# Substitutions in an antibody Fv against a Bacillus glutaredoxin family protein

The target was a glutaredoxin family protein from Bacillus: MNKQITLYGHNGCSFCVKAKKWFEENRIDYINKDVTDEHARKEFEAYNADGIPLFVIKDNDKQTEEKIIGFTTTKLVEALSK

The starting antibody Fv, numbered sequentially along each chain, was: VH: QVQLQESGPGLVKPSETLSLTCTVSGFSLSSYILHWVRQAPGKGLEWLGVILPGGLTLYNTPFTSRLTISVDTSKNQFSLKLSSVTAADTAVYYCARGLDPDLYHWGQGTLVTVSS VL: EIVLTQSPDFQSVTPKEKVTITCRASQSIDDGLHWYQQKPDQSPKLLIKHATELVSGIPSRFSGSGSGTDFTLTINSLEAEDAATYYCQQNFLSPYTFGQGTKLEIK

A model of the two together, with the target as the first chain:
Amino acid sequence: MNKQITLYGHNGCSFCVKAKKWFEENRIDYINKDVTDEHARKEFEAYNADGIPLFVIKDNDKQTEEKIIGFTTTKLVEALSK
Amino acid sequence: QVQLQESGPGLVKPSETLSLTCTVSGFSLSSYILHWVRQAPGKGLEWLGVILPGGLTLYNTPFTSRLTISVDTSKNQFSLKLSSVTAADTAVYYCARGLDPDLYHWGQGTLVTVSS
Amino acid sequence: EIVLTQSPDFQSVTPKEKVTITCRASQSIDDGLHWYQQKPDQSPKLLIKHATELVSGIPSRFSGSGSGTDFTLTINSLEAEDAATYYCQQNFLSPYTFGQGTKLEIK
Repeated sequence: MNKQITLYGHNGCSFCVKAKKWFEENRIDYINKDVTDEHARKEFEAYNADGIPLFVIKDNDKQTEEKIIGFTTTKLVEALSK
Repeated sequence: QVQLQESGPGLVKPSETLSLTCTVSGFSLSSYILHWVRQAPGKGLEWLGVILPGGLTLYNTPFTSRLTISVDTSKNQFSLKLSSVTAADTAVYYCARGLDPDLYHWGQGTLVTVSS
Repeated sequence: EIVLTQSPDFQSVTPKEKVTITCRASQSIDDGLHWYQQKPDQSPKLLIKHATELVSGIPSRFSGSGSGTDFTLTINSLEAEDAATYYCQQNFLSPYTFGQGTKLEIK
């Protein structure tokens, strides 16, 4: 798979926790970025997203980037299937 | 025992900045998720924003240019500042804490009236 | 922004009756819907979390159901102390939002 998934979230966010479980149960690799860490927080803020969880999906072949705000498995499957 | 108490001036003049403090006890700063919610007289609840551990803030869309939520960990205090207030900002202001779900523990609220 | 629309806005009810209050979300919010009770001059009180989970200390006559976009709060045998305003609230996506409220009064 030539897509990189980064999850910006926090352990106190129930839908962030649900997303991590979903990735792990489906054997989907992802990078976890906890927004309580200053570096991850600054990265998150640069996206101007309305909230967490935020998924940033980079297609390394197409050099494109898609962001999905909120944990919706339908949107994630669609983004990963492109 | 988790406790939250709002404090601040009850009267604020139009165009000025509303400033409130929420003093908290009974939980660790490392697990702080603190929300501000308000309720205009006779109206419903309106979520204003949240501050997470590490300082990330998320604001309700109409307030992004006027609202600042902050924390002073040495005093166990959270602050709300709302600039350029009008009569529409008259409300009872609540601070509330939750981890899962959010908004589980609430302060008792403080009425702020915006009037000349 | 996710809009929560409650129904009805107001209901006059008789003790011991079954009462249902609905909350409809403008998009799917999974089980990220929570119910609060607010009595006059009091802070809101969490009743139901995650659409269906009764909060510790809340009487068992309260229950919640639903997932996705359609949610229901049920009071299975109304008590006089249940006269209050009820709000649904979502934490699925920021900005978090509340329904407009449902006021229950005793006949």

All structures and binding changes described here were computed by structure prediction, and none was measured.

## Trial 1: heavy-chain P53N/light-chain D30W

The first variant, heavy-chain P53N/light-chain D30W, was predicted to bind more weakly than the starting design, which served as the baseline. A rigid proline in CDR-H2 became a polar asparagine, and a small acid in CDR-L1 became a bulky aromatic. Neither design could be placed confidently on the target, so no contacts explained the loss.

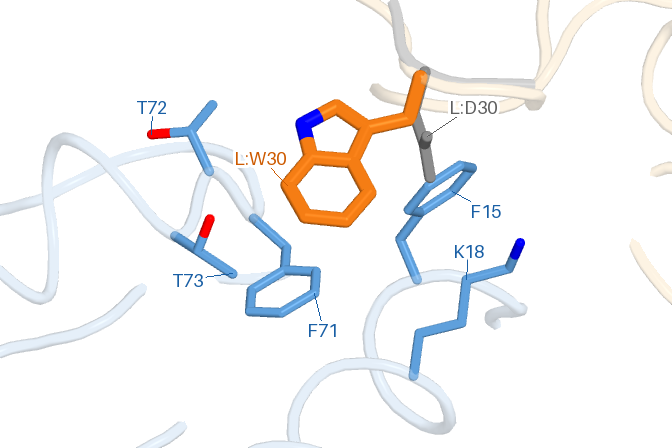
Light-chain D30W is shown with target F15, K18, F71, T72 and T73, with the old side chain gray, the new one orange and target residues blue. Dashes in these pictures mark polar contacts in a single prediction; the text follows the consensus of the predictions, so the two can differ.

## Trial 2: heavy-chain D100T

Heavy-chain D100T hurt predicted binding, and the baseline stayed as it was. Threonine removed a negative charge from CDR-H3 and added a branch next to the backbone. The pose was uncertain before and after, leaving it unclear which change mattered.

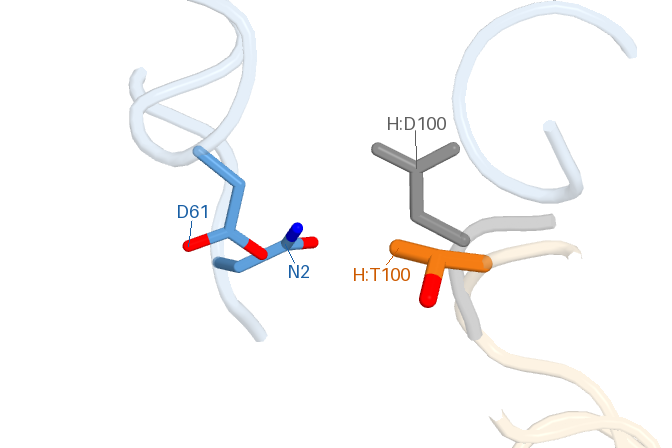
Heavy-chain D100T is shown with target N2 and D61, with the old binder laid onto the new pose.

## Trial 3: heavy-chain L56I

The binder with heavy-chain L56I was expected to bind less avidly than the baseline and was set aside. Isoleucine kept the size and hydrophobicity of this CDR-H2 residue but moved its branch closer to the backbone. Without a reliable pose, the loss could not be tied to a contact.

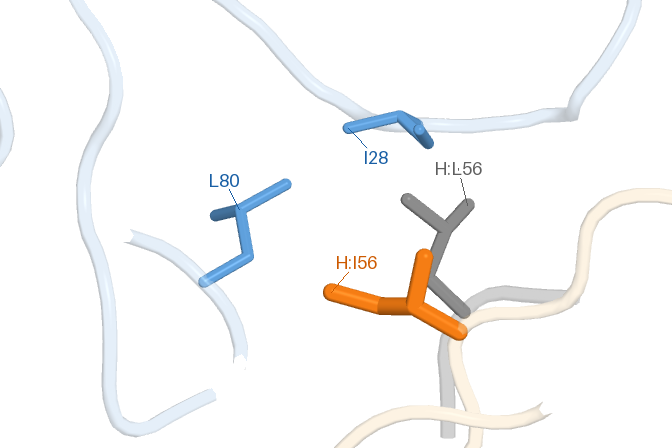
Heavy-chain L56I appears with target I28 and L80, with the old binder superimposed on the new pose.

## Trial 4: heavy-chain L99E/D100E

Next came heavy-chain L99E/D100E, which was modelled as binding more weakly than the baseline and was dropped. In CDR-H3, a hydrophobic residue became an acid, and the neighbouring acid grew by one carbon. The placement on the target remained doubtful, and the effects of the two substitutions could not be separated.

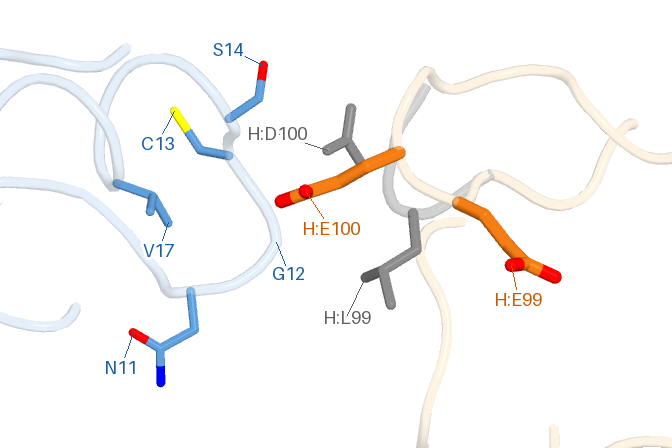
Heavy-chain L99E/D100E is shown with target N11, G12, C13, S14 and V17.

## Trial 5: light-chain F92L

Binding was computed for light-chain F92L, which weakened it relative to the baseline. This CDR-L3 position stayed hydrophobic but lost its flat aromatic ring. The ring may have offered a better packing surface, although neither pose was dependable enough to show this. Phenylalanine was retained.

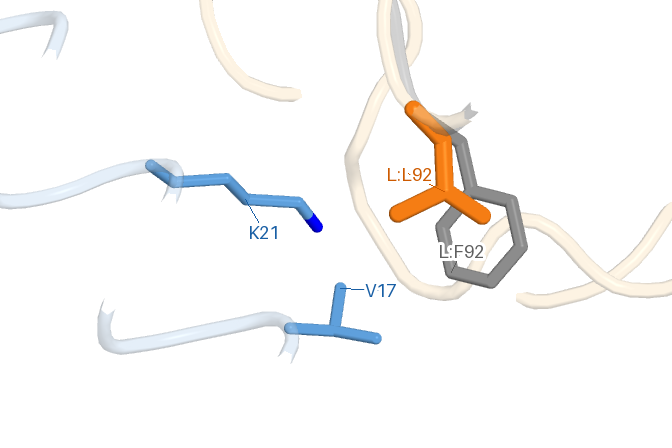
Light-chain F92L appears with target V17 and K21, with the old binder overlaid on the new pose.

## Trial 6: heavy-chain L99S

With heavy-chain L99S, the binder was predicted to hold the target less tightly than the baseline, so leucine stayed. Like the glutamate in trial 4, serine made this CDR-H3 position polar. Both results were compatible with a preference for a hydrophobic residue, but no trustworthy contacts backed that inference.

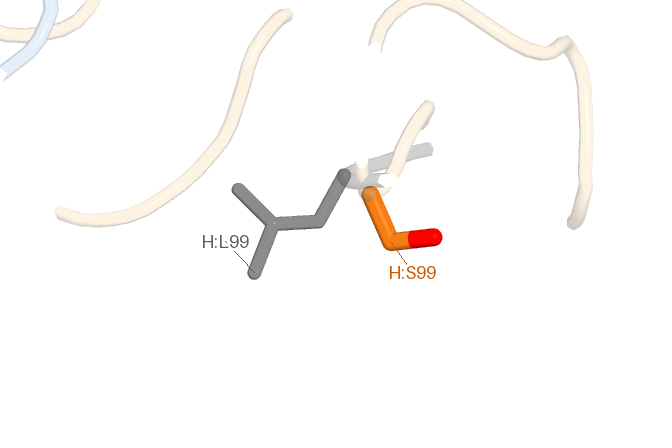
Heavy-chain L99S is shown with the old binder laid onto the new pose and no target residue close enough to draw.

## Trial 7: heavy-chain P53L

Heavy-chain P53L gave weaker predicted binding than the baseline and was not kept. Proline restricts the backbone, and both leucine here and asparagine in trial 1 would have relaxed that restriction. The shape of CDR-H2 may therefore have mattered, though the binding geometry was unresolved.

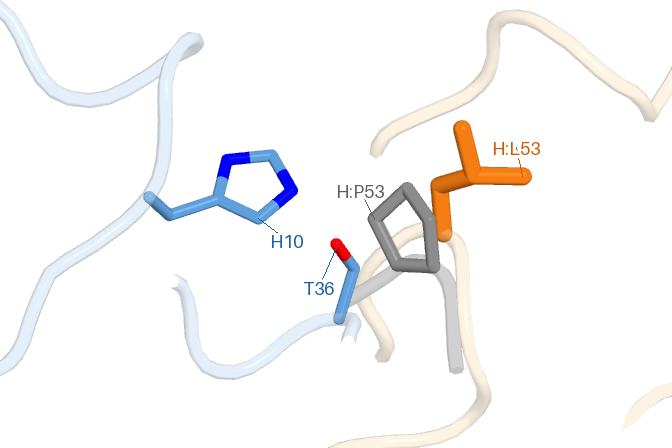
Heavy-chain P53L is shown with target H10 and T36.

## Trial 8: heavy-chain Y104W

Binding was modelled for heavy-chain Y104W, which reduced it, leaving the baseline unchanged. Tryptophan put a larger ring system at the end of CDR-H3 and removed the tyrosine hydroxyl. Neither complex was defined well enough to reveal a cause.

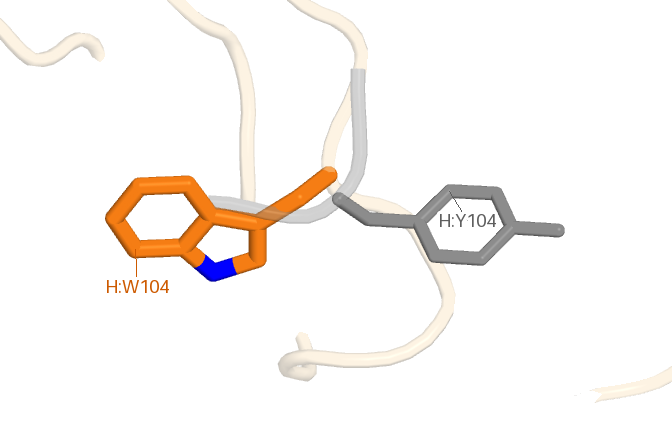
Heavy-chain Y104W appears with the old binder superimposed on the new pose and no target residue within drawing range.

## Trial 9: heavy-chain D100K/light-chain D31Y

The binder with heavy-chain D100K/light-chain D31Y was expected to bind less avidly than the baseline and was discarded. The pair reversed a charge in CDR-H3 and replaced an acid in CDR-L1 with an aromatic. The pose was again uncertain, and either substitution could have been responsible.

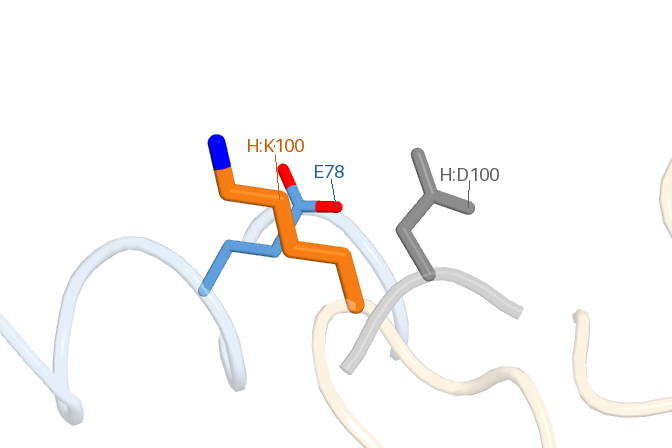
Heavy-chain D100K is shown with target E78, with the old binder overlaid on the new pose.

## Trial 10: light-chain S94R

The light-chain S94R variant was computed to bind more weakly than the baseline, so serine remained. A small hydroxyl-bearing residue in CDR-L3 became long and positively charged. Arginine needs much more room, but the unreliable poses could not show whether size or charge was at fault.

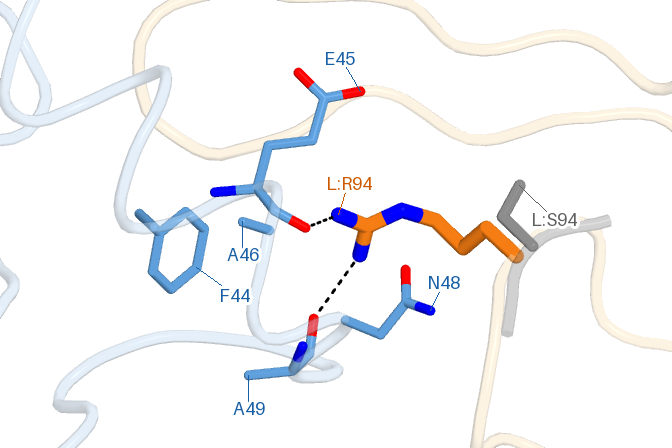
Light-chain S94R appears with target F44, E45, A46, N48 and A49, with the old binder laid onto the new pose.

## Trial 11: light-chain D31K

Light-chain D31K lowered predicted binding relative to the baseline and was not carried forward. Lysine reversed the charge that tyrosine had removed in trial 9. Together, the results hinted that an acid suited this CDR-L1 position, although neither trial placed the binder firmly enough to identify a partner.

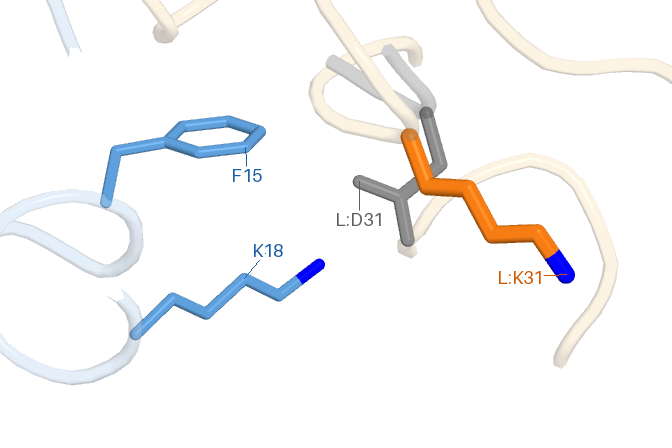
Light-chain D31K is shown with target F15 and K18.

## Trial 12: heavy-chain I33D

The binder with heavy-chain I33D was predicted to bind far more avidly than the baseline and replaced it. With isoleucine at this CDR-H1 position, the antibody had lacked a dependable pose. With aspartate it had one, in which heavy-chain D33 formed a hydrogen bond to target H10.

A carboxylate can accept a hydrogen bond from a histidine ring, whereas the hydrocarbon side chain of isoleucine cannot. Because such bonds depend on distance and direction, this one plausibly helped define the antibody's orientation.

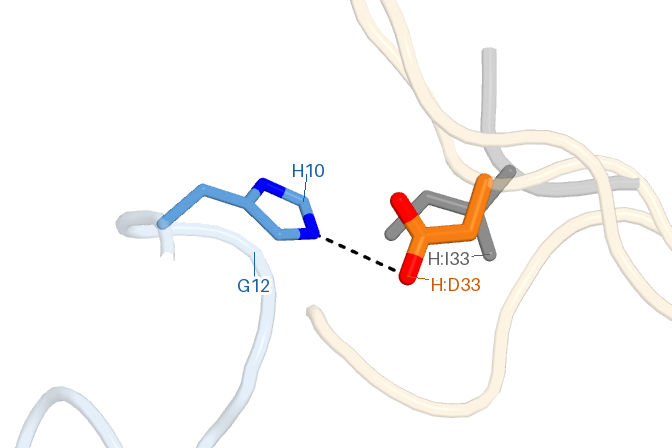
Heavy-chain I33D is shown with target H10 and G12.

## Trial 13: light-chain N91I/L93I

Light-chain N91I/L93I was modelled as binding more strongly than the new baseline, and both CDR-L3 substitutions were carried forward. Light-chain N91 had hydrogen-bonded to target S14 and rested against target F15. Isoleucine gave up the hydrogen bond but kept the contact with the ring. Light-chain L93 had touched target I69, while I93 also reached target G51 and I52. Between them, the unchanged light-chain F92 gained a contact with target G70.

Broader packing against this largely nonpolar surface apparently outweighed the lost hydrogen bond. Neither substitution was tried alone, so the credit belonged to the pair.

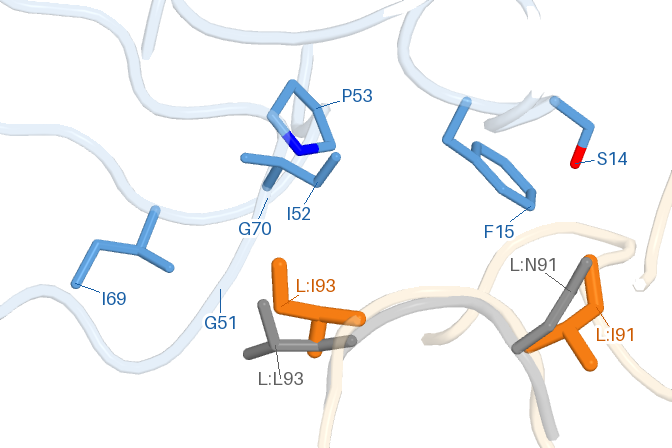
Light-chain N91I/L93I is shown with target S14, F15, G51, I52, P53, I69 and G70.

## Trial 14: light-chain I29V

Binding was computed for light-chain I29V, which neither helped nor hurt it appreciably, and the baseline kept isoleucine. This CDR-L1 residue only grazed target F15, as did the valine that replaced it. Removing one carbon from so marginal a contact probably changed little at the interface.

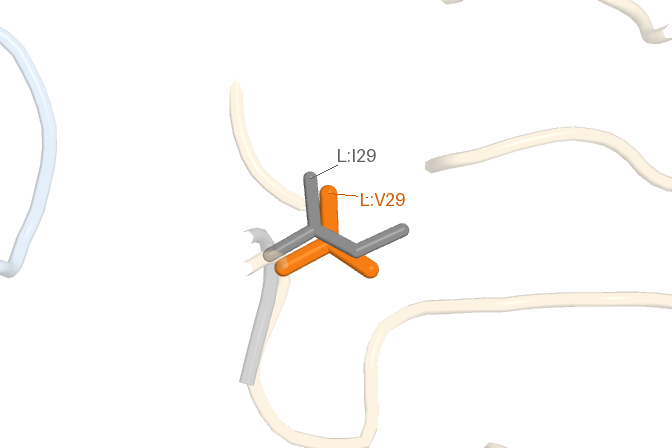
Light-chain I29V is shown with no target residue near enough to be drawn.

## Trial 15: heavy-chain L52I

The binder with heavy-chain L52I was expected to bind more avidly than the baseline and took its place. Both leucine and isoleucine at this CDR-H2 position lay against target H10, the histidine engaged by heavy-chain D33.

The partner was unchanged, so the contacts alone did not explain the gain. Branching nearer the backbone may have improved the fit against the ring or steadied the loop.

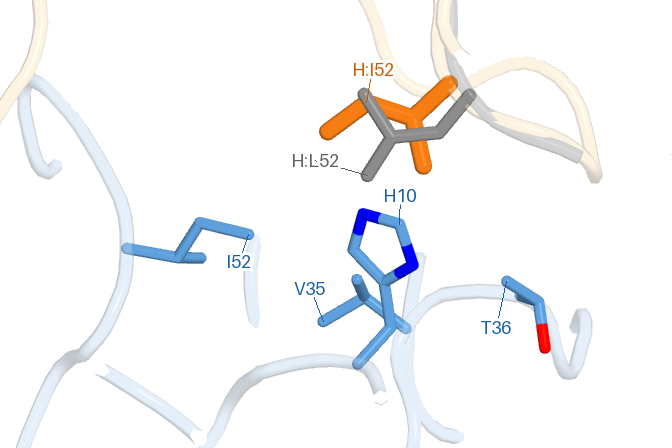
Heavy-chain L52I is shown with target H10, V35, T36 and I52.

## Trial 16: heavy-chain L58F

Heavy-chain L58F gave stronger predicted binding than the baseline and was carried forward. Leucine at this CDR-H2 position had contacted target G51. Phenylalanine kept that contact and extended to target F44, D50 and I52, spanning a helix residue and the nearby loop.

Glycine has no side chain, so it leaves backbone accessible to a flat ring, while phenylalanine and isoleucine offer hydrophobic surfaces. The aromatic side chain probably covered this patch of the target more fully than leucine could.

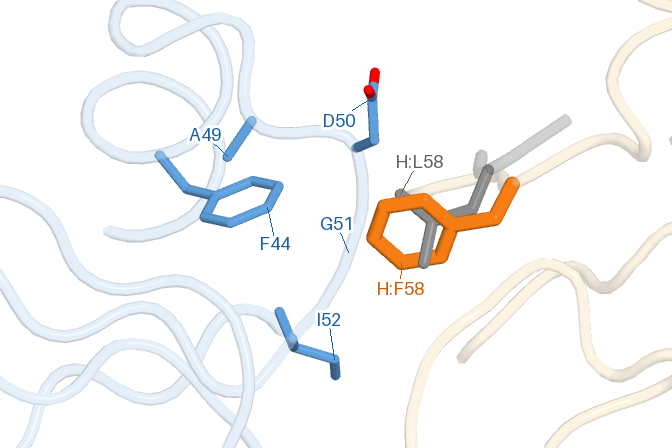
Heavy-chain L58F is shown with target F44, A49, D50, G51 and I52.

## Trial 17: heavy-chain L56Y

Binding was modelled for heavy-chain L56Y, which hurt it greatly, and the baseline was retained. In CDR-H2, leucine had nestled against target V35 and the target helix residues R41, F44 and E45. Tyrosine still met the helix but no longer reached target V35, and heavy-chain F58 lost its contact with target D50.

The longer, more rigid side chain may have fitted poorly and disturbed its neighbour. Isoleucine had also fared worse here in trial 3, albeit without a reliable pose, suggesting that leucine's shape mattered as well as its size.

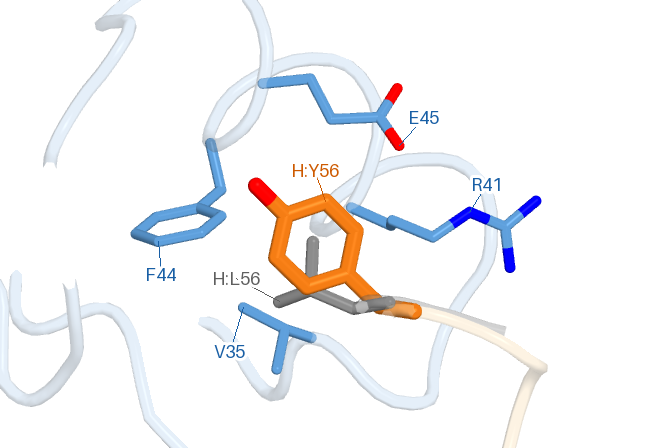
Heavy-chain L56Y is shown with target V35, R41, F44 and E45.

## The design with heavy-chain I33D/L52I/L58F and light-chain N91I/L93I

The best design overall came from trial 16 and carried heavy-chain I33D/L52I/L58F and light-chain N91I/L93I. It was predicted to bind far more strongly than the start, through a confidently modelled interface.

Its sequence was: VH: QVQLQESGPGLVKPSETLSLTCTVSGFSLSSYDLHWVRQAPGKGLEWLGVIIPGGLTFYNTPFTSRLTISVDTSKNQFSLKLSSVTAADTAVYYCARGLDPDLYHWGQGTLVTVSS VL: EIVLTQSPDFQSVTPKEKVTITCRASQSIDDGLHWYQQKPDQSPKLLIKHATELVSGIPSRFSGSGSGTDFTLTINSLEAEDAATYYCQQIFISPYTFGQGTKLEIK

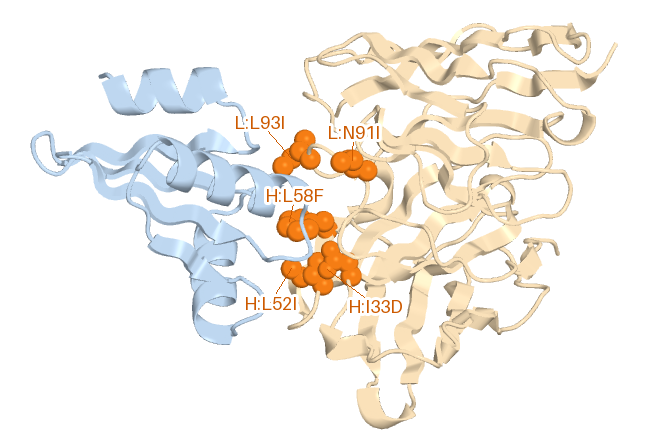
The whole final complex is shown with the target pale blue, the binder pale orange and the side chains that differ from the start as orange spheres.

## What the predictions favored against this target

The predictions most clearly favored a hydrogen-bond acceptor for target H10, supplied by heavy-chain D33, with the branched hydrophobic heavy-chain I52 against the same histidine. Further along CDR-H2, they favored leucine at heavy-chain 56, against target V35 and the helix, and an aromatic ring at heavy-chain 58, across target F44 and the loop around G51. Heavy-chain P53 rested on target T36, and the backbone of heavy-chain G54 hydrogen-bonded to target R41.

The favored light chain offered a hydrophobic run of I91, F92 and I93, which together covered target F15, G51, I52 and I69 to F71. Polar contacts accompanied it: light-chain D31 formed a salt bridge with target K18, light-chain H50 hydrogen-bonded to target S14, and light-chain S94 hydrogen-bonded to the backbone of target D50. Light-chain D30 also lay against target F15.

The predictions argued most strongly against isoleucine at heavy-chain 33 and tyrosine at heavy-chain 56. More tentatively, since those poses were uncertain, they disfavored isoleucine at heavy-chain 56, a positive charge at light-chain 31 or 94, leucine in place of light-chain F92 or heavy-chain P53, and the CDR-H3 variants tried. Overall, they favored acids facing target H10 and K18, with closely fitted hydrophobic side chains over the target's nonpolar patches.